The target is adenylate dimethylallyltransferase from Pantoea agglomerans pv. gypsophilae.

Target sequence: MRGNVYLLWGATTTGKTAFSVSVAKERGWSVIALDRFQGYHEISTGSGAPTNNELEKTERIYITPQRGLADGIITAKDYNYWLKSRVLSLPEGKSDFIIEGGSVSLLKEMVSDEFWADFLWEIKIFRAPSKDVFIKRAKRRITDMLHPEDGRPSIMDEVSSFFMNHKTIHPLEDIDGYRTIIDYCRCKKIGFDKLKIMTTDQEKIIISGIAEEYYAHALWQEQETPCFPHSWSRRW

Starting nanobody, numbered sequentially along the chain: QLQLVESGGGLVQAGGSMRLSCAASGTSSGYYIGWHRQAPGKQRELVAKIYGGRIYYDDSVKGRFTISRDNTKNTVYLQMNSLKVEDTAVYYCAAEAIGDLEVYYWGQGTQVTVSS

Modelled complex:
């Protein structure tokens, strides 16, 4: 038995990040993001990475290669490889951590790998609420991404900065949140070097579009969540 | 569960045309349906994908290949024109999860051979 793992699994807007911080403080454990996007600083805001204030001095670890987003998003297979490498670098009997997120591809890779059978698992599932509740919560989160109060770049700033630095937005086109913004700009023929002040009506369209995108993804996550192996302990 | 069945591959001379079909059975909600190809000794690469009005083409095929969907038959087509020897590969229909960027379902593949 290599250690204890607490899986906090669910969709965005379900409170799992705040819960992970409370458990990390209580146990003195690090949280590993089960997310392929949050570790890329170019998209920290729009990927929903928790702020330093939200982390409350707890440690959050991202499994990403040491390269930029323009060189590609880490695959589920590579994520599992690097996660195992990090765990194997720890002293035996000190591999205790929280893993928190909602990436189905990362979870599928882990459940199919017998390496993870050598741990004691706790699992908490954060289910999406009703559509109306989900959309309301999502809109608040998306509004904060558009208008962050802590001086970090907005999701719009992230798009324009990425374009100015790389002369392309192709790596962002299929990422939730960014896809809706990019589609909107293309439809309205807005240049990515000119992402400036949005009208109130334009902002409402973008916020509503991203919220619907998040909800559809949450439903898809519930549909595609794998069965956990029998070797994983579950606490529900 | 989603099942994908390709048809339409074979041998064609350079400069020729070929149309691939991918019949999907099951729910495709939440997925791009598209085509990947794998040439001998190379990694599998995305060729084109479609969801609703969103279409993506790899730069190497843009202007030569056209992806389309018949919603009544739940079938995705890849029309390949001006074929080159470099297009020789096994072509796989694929369902890529929107927002997750991974392929969850693959067809069995169909060989396309372009002779000089």
């Amino acid at each position: 038995m290599r250690g204890n793992v607490y899986l906090l699994w669910g969709a965005t807007t379900t409170g799992k990040t705040a819960f992970s911080v409370s458990v990390a403080k209580e146990r003195g454990w690090s949280v590993i993001a089960l997310d392929r996007f949050q570790g890329y600083h170019e998209i920290s805001t729009g990927s929903g990475a928790p702020t330093n204030n939200e982390l409350e001095k707890t440690e959050r670890i991202y499994i990403t290669p040491q390269r930029g987003l323009a060189d590609g998003i880490i695959t589920a297979k590579d994520y599992n490889y690097w996660l195992k490498s990090r765990v194997l670098s720890l002293p035996e009997g000190k591999s205790d951590f929280i893993i928190e997120g909602g990436s189905v591809s990362l979870l599928k890779e882990m459940v199919s790998d017998e390496f993870w059978a050598d741990f004691l698992w706790e699992i908490k599932i954060f289910r999406a609420p009703s559509k109306d509740v989900f959309i309301k919560r999502a809109k608040r989160r998306i509004t904060d991404m558009l208008h962050p109060e802590d001086g970090r770049p907005s999701i719009m700033d992230e798009v324009s900065s990425f374009f100015m630095n790389h002369k392309t937005i192709h790596p962002l086109e299929d990422i939730d949140g960014y896809r809706t913004i990019i589609d909107y700009c293309r439809c309205k023929k807005i240049g990515f070097d000119k992402l400036k002040i949005m009208t109130t009506d334009q902002e409402k369209i973008i916020i509503s579009g991203i919220a619907e995108e998040y909800y559809a993804h949450a439903l898809w996550q519930e549909q595609e969540t794998p069965c956990f192996p029998h070797s994983w302990s579950r606490r529900w | 569960q989603l099942q994908l069945v390709e048809s339409g591959g074979g041998l064609v001379q350079a400069g020729g045309s070929m149309r691939l079909s991918c019949a999907a059975s099951g729910t495709s909600s939440g997925y791009y349906i598209g085509w990947h190809r794998q040439a001998p000794g190379k990694q599998r690469e995305l060729v084109a994908k479609i969801y609703g009005g969103r279409i993506y083409y790899d730069d190497s095929v843009k202007g030569r290949f056209t992806i389309s969907r018949d919603n009544t038959k739940n079938t995705v087509y890849l029309q390949m024109n001006s074929l080159k020897v470099e297009d020789t590969a096994v072509y796989y229909c694929a369902a890529e999860a929107i927002g997750d960027l991974e392929v969850y379902y693959w067809g069995q593949g169909t060989q396309v051979t372009v002779s000089s």

Nothing here was measured, and all structures and outcomes are computed predictions.

Trial 1 changed the binder's Gly30 to Tyr in CDR1. The variant was predicted to be better able to bind the target. Glycine had only grazed target Trp220, whereas tyrosine lay against Ala216, His217 and Trp220 on a target helix and hydrogen-bonded to the histidine. Covering that surface probably outweighed the contacts lost by binder Tyr31 and Ile98. This became the parent sequence.

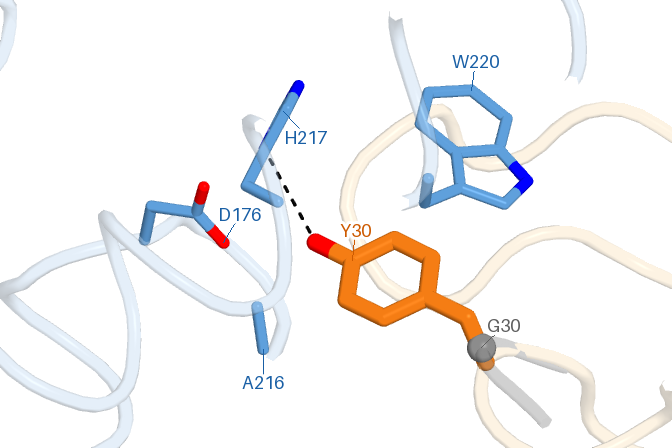
Gly30 to Tyr, with the old residue gray, the new one orange, and target Asp176, Ala216, His217 and Trp220 blue. Here and below, any dashes link polar atoms that lie close in one sampled model; only those that persist from model to model count as bonds in the text.

Trial 2 combined Tyr30 to Gln and Tyr31 to Val in CDR1 with Ala97 to Val and Gly99 to Ile in CDR3. In the model, the set seemed to hurt binding. Ile99 reached target His217 and Trp220, but both CDR1 positions lost their hold, including Tyr31's hydrogen bonds to target Trp220 and Glu224. Removing the tyrosines may have cost more than isoleucine supplied, and the set was dropped.

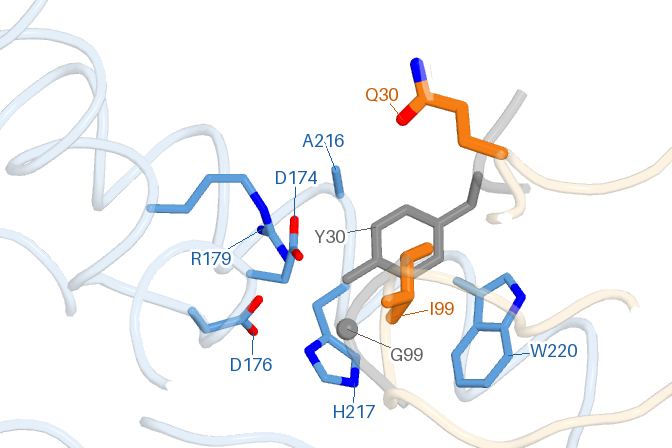
Gly99 to Ile and Tyr30 to Gln, with target Ala216, His217 and Trp220.

Trial 3 made Thr27 to Tyr, Tyr31 to Trp and Ala97 to Phe. Against the target, the variant was predicted to perform worse than the parent sequence, which stood. Phe97 added contact with target His217, but Trp31 lacked the old hydrogen bonds and Tyr27 found no lasting partner. Binder Tyr30 also lost target His217 and Trp220, suggesting that the large rings competed for one surface.

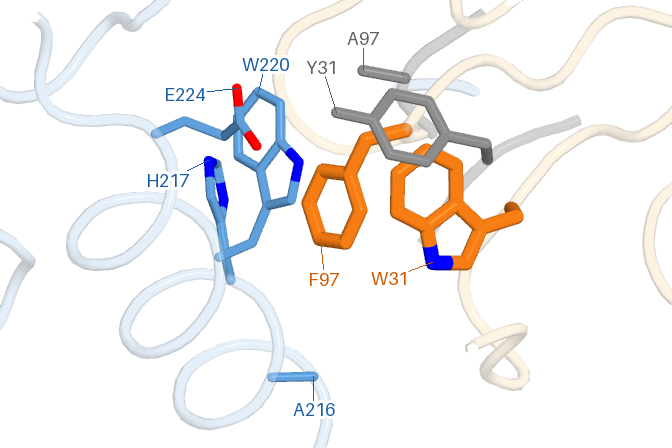
Tyr31 to Trp and Ala97 to Phe, with target His217, Trp220 and Glu224.

Trial 4 changed Asp100 to Trp in CDR3. The variant was expected to bind far more weakly than the parent sequence and was discarded. Aspartate had formed a salt bridge with target Arg36 and hydrogen bonds with target Ser105. With tryptophan, the binder could not be placed reliably. A bulky, uncharged ring presumably could not replace a small carboxylate at this polar site.

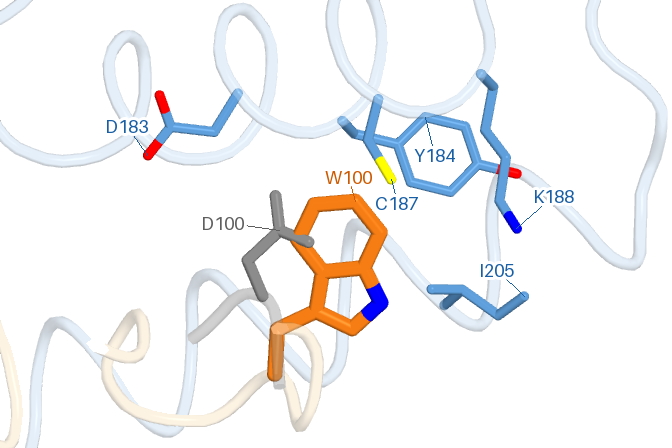
Asp100 to Trp, with the old binder overlaid on the new pose near target Asp183, Tyr184 and Cys187.

Trial 5 combined Tyr30 to Asn, Tyr56 to Lys in CDR2 and Glu102 to Asp in CDR3. With the parent sequence as the baseline, these substitutions kept predicted affinity about level. Lys56 gained salt bridges to target Glu173 and Asp174, and Asp102 kept the bridge to target Arg36. However, Asn30 covered less of the helix and binder Asp100 lost its own bridge. Gains and losses may have cancelled, and nothing was carried forward.

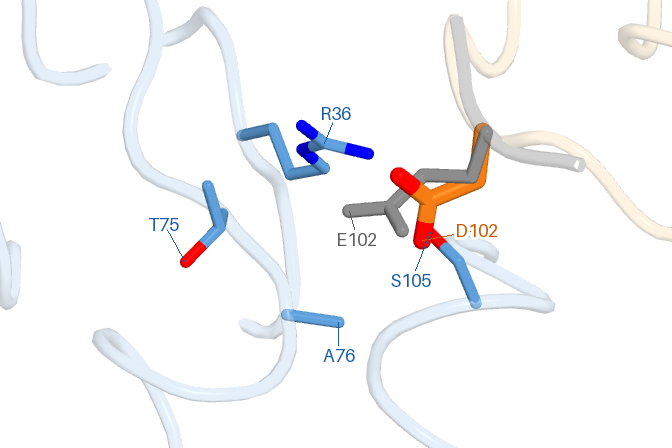
Glu102 to Asp, with target Arg36, Thr75, Ala76 and Ser105.

Trial 6 made Glu96 to Gln, Ala97 to Ser, Gly99 to Phe and Glu102 to Asp, all in CDR3. For this set, computed binding was higher. Where glycine had offered almost nothing, Phe99 settled against target Ala216, His217 and Trp220, while binder Tyr30 gave up the latter two. Ser97 stayed on target Trp220, Asp102 still paired with target Arg36, and position 96 had no stable contact before or after. The new ring was a plausible contributor, though this trial did not isolate it. All four substitutions entered the parent sequence.

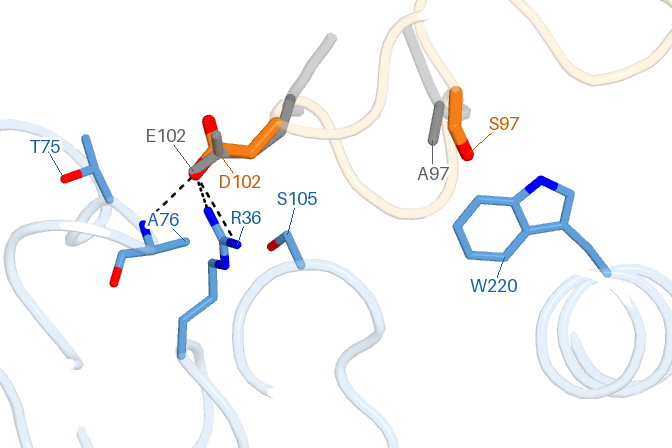
Glu102 to Asp and Ala97 to Ser, with target Arg36, Ala76, Ser105 and Trp220.

Trial 7 changed Asp100 to Asn, Leu101 to Asn and Asp102 to Tyr. The modelled variant was far less able to bind and was dropped. Both aspartates' salt bridges to target Arg36 vanished, and the binder shifted. Asn101 hydrogen-bonded to target Asp174 and Tyr102 kept the bond to target Ala76's backbone, but neutral side chains apparently could not make up for the missing charges.

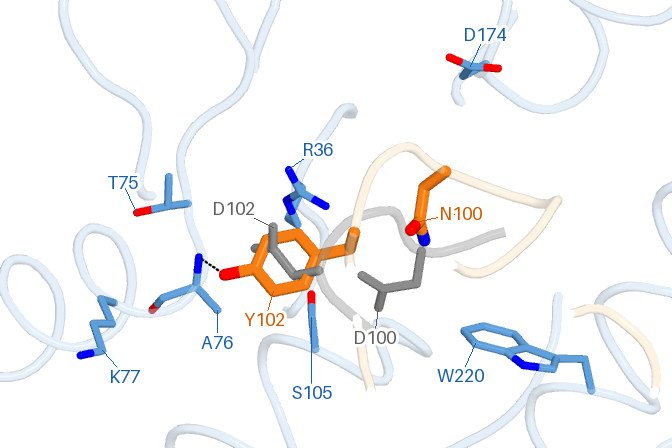
Asp102 to Tyr and Asp100 to Asn, with target Arg36, Ala76, Ser105 and Asp174.

Trial 8 changed Ser28 to Thr in CDR1. The substitution seemed neutral for predicted binding and was not kept. Neither residue engaged the target consistently, so the added methyl group probably had little to act on.

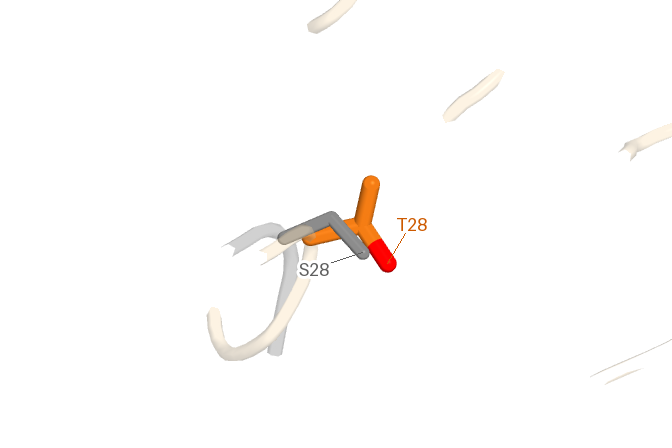
Ser28 to Thr, with no target residue near enough to draw.

Trial 9 changed Phe99 to Val. The variant performed worse than the parent sequence in the prediction, so phenylalanine stayed. Valine still met target His217 and Trp220 but no longer reached Ala216. The short, branched side chain presumably covered the helix less well, even though binder Tyr30 regained contacts there.

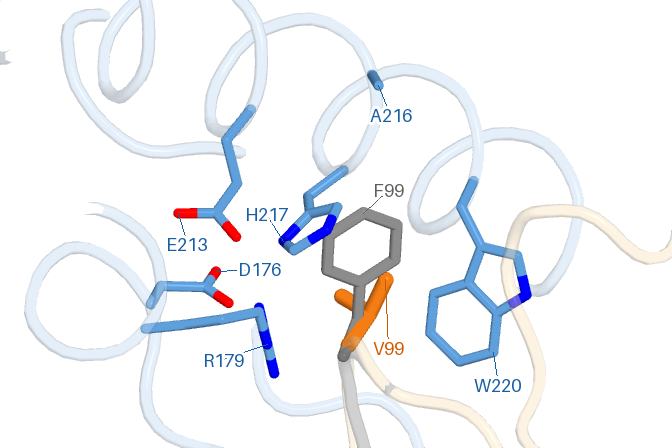
Phe99 to Val, with target Ala216, His217 and Trp220.

Trial 10 combined Ser28 to Thr, Tyr30 to Asn and Ile33 to Leu in CDR1. The variant was expected to bind slightly more strongly and became the parent sequence. Tyr30 had rested on target Ala216, which Asn30 only brushed, and positions 28 and 33 had no regular partners before or after. The contacts did not explain this small gain.

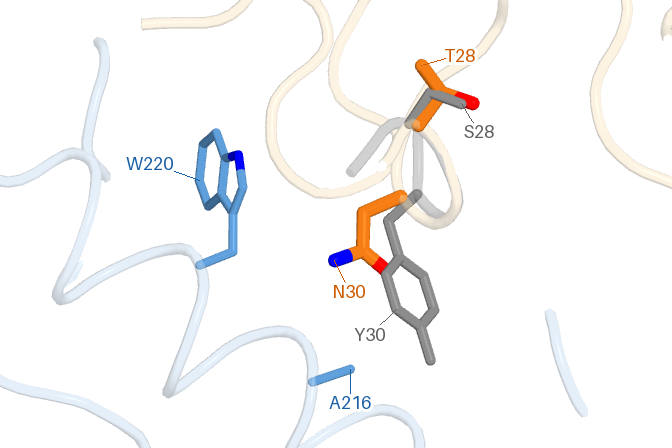
Tyr30 to Asn and Ser28 to Thr, with target Ala216 and Trp220.

Trial 11 made Gly52 to Ser and Arg54 to Asn in CDR2, with Leu101 to Gly in CDR3. Relative to the parent sequence, they lowered predicted affinity greatly and were discarded. Arg54 had hydrogen-bonded to target Glu173's backbone and paired with target Asp174, on which binder Leu101 also leaned. Both replacements lost contact, and the binder took a different pose, with Ser52 on target Glu212. The grip on the acidic pair had probably helped orient it.

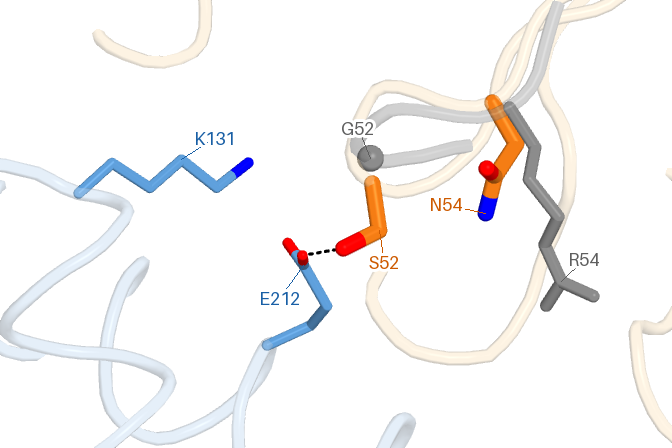
Arg54 to Asn and Gly52 to Ser, with the old binder overlaid on the new pose near target Lys131 and Glu212.

Trial 12 combined Tyr56 to Lys, Ile98 to Val, Phe99 to His and Asp102 to Glu. Computed binding held roughly steady, and the parent sequence stood. Lys56 bridged to target Glu173 and Asp174 while binder Arg54 let go of them, apparently trading one cation for another. His99 stayed against target His217 and Trp220 and hydrogen-bonded to target Asp176. Val98 and Glu102 preserved their predecessors' polar contacts.

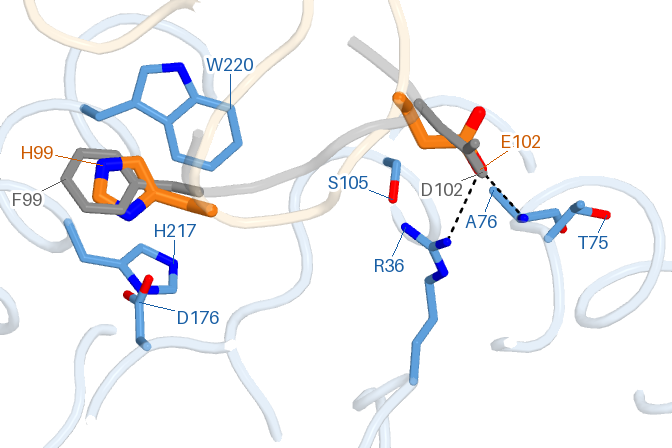
Phe99 to His and Asp102 to Glu, with target Arg36, Asp176, His217 and Trp220.

Trial 13 changed Tyr104 to Phe in CDR3. The binder was predicted to be about as able to bind, and the substitution was not kept. Tyr104 had touched the target in the starting design, but by now neither ring did so reliably, which likely made the hydroxyl dispensable.

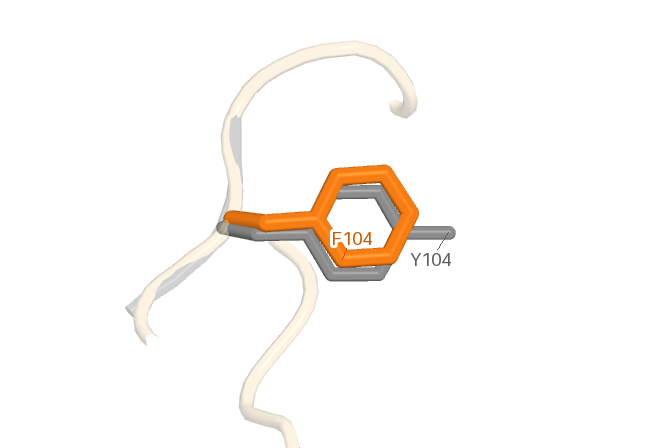
Tyr104 to Phe, with no target residue near enough to draw.

Trial 14 changed Ile98 to Val alone. It seemed binding-neutral in the model, and isoleucine stayed. Both residues lay against target Arg179 and hydrogen-bonded to it through their own backbone, an interaction that need not depend on side-chain length.

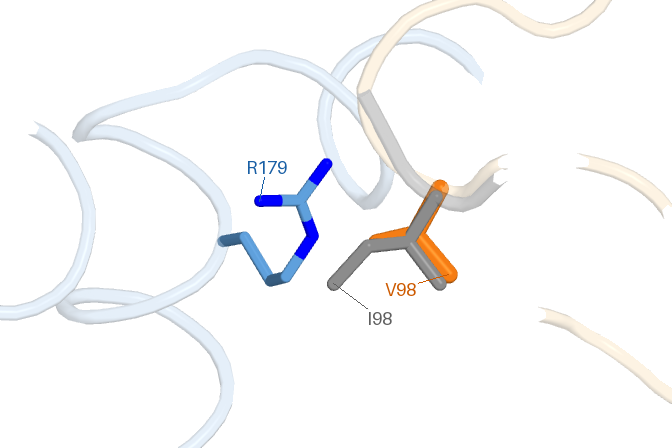
Ile98 to Val, with target Arg179.

Trial 15 changed Phe99 to Met. The variant was computed to perform worse than the parent sequence and was dropped. Methionine touched target Ala216, His217 and Trp220 just as phenylalanine had, so the partners alone did not explain the loss. Taken with the valine and histidine results, it suggested that a flat ring fitted best against the target's own rings.

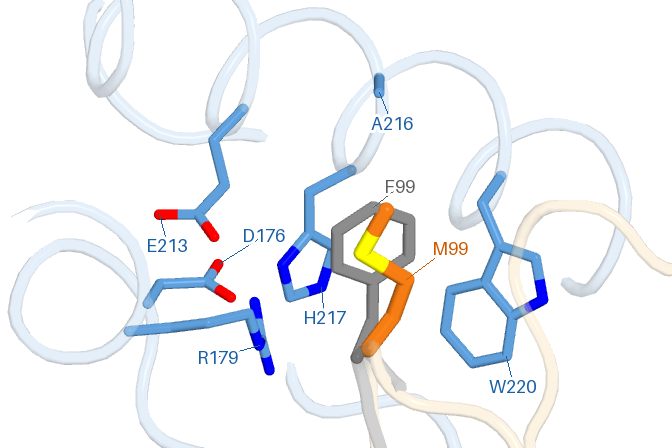
Phe99 to Met, with target Ala216, His217 and Trp220.

The best design came from trial 10 and was predicted to bind far better than the start. It carried Ser28 to Thr, Gly30 to Asn, Ile33 to Leu, Glu96 to Gln, Ala97 to Ser, Gly99 to Phe and Glu102 to Asp.

Final sequence: QLQLVESGGGLVQAGGSMRLSCAASGTTSNYYLGWHRQAPGKQRELVAKIYGGRIYYDDSVKGRFTISRDNTKNTVYLQMNSLKVEDTAVYYCAAQSIFDLDVYYWGQGTQVTVSS

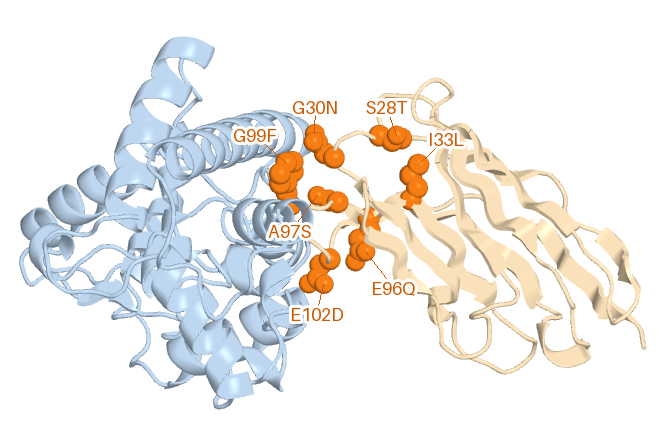
The final complex, with the target pale blue, the binder pale orange and side chains that differ from the start as orange spheres.

The predictions favored an interface carried mainly by CDR3. Target Arg36 and its neighbors called for acidic binder residues, with Asp at 100 and either Asp or Glu at 102. The target helix bearing Ala216, His217 and Trp220 suited an aromatic ring at binder position 99, supported by a hydrogen bond from binder Tyr31. Once Phe99 was present, a ring at 30 appeared unnecessary. Target Glu173 and Asp174 suited a positive CDR2 side chain such as Arg54, with binder Tyr32 and Leu101 alongside. The predictions disfavored Val or Met at 99 and Trp at 100, as well as combinations that neutralized the acidic positions, replaced Tyr31, or removed Arg54 and Leu101 together.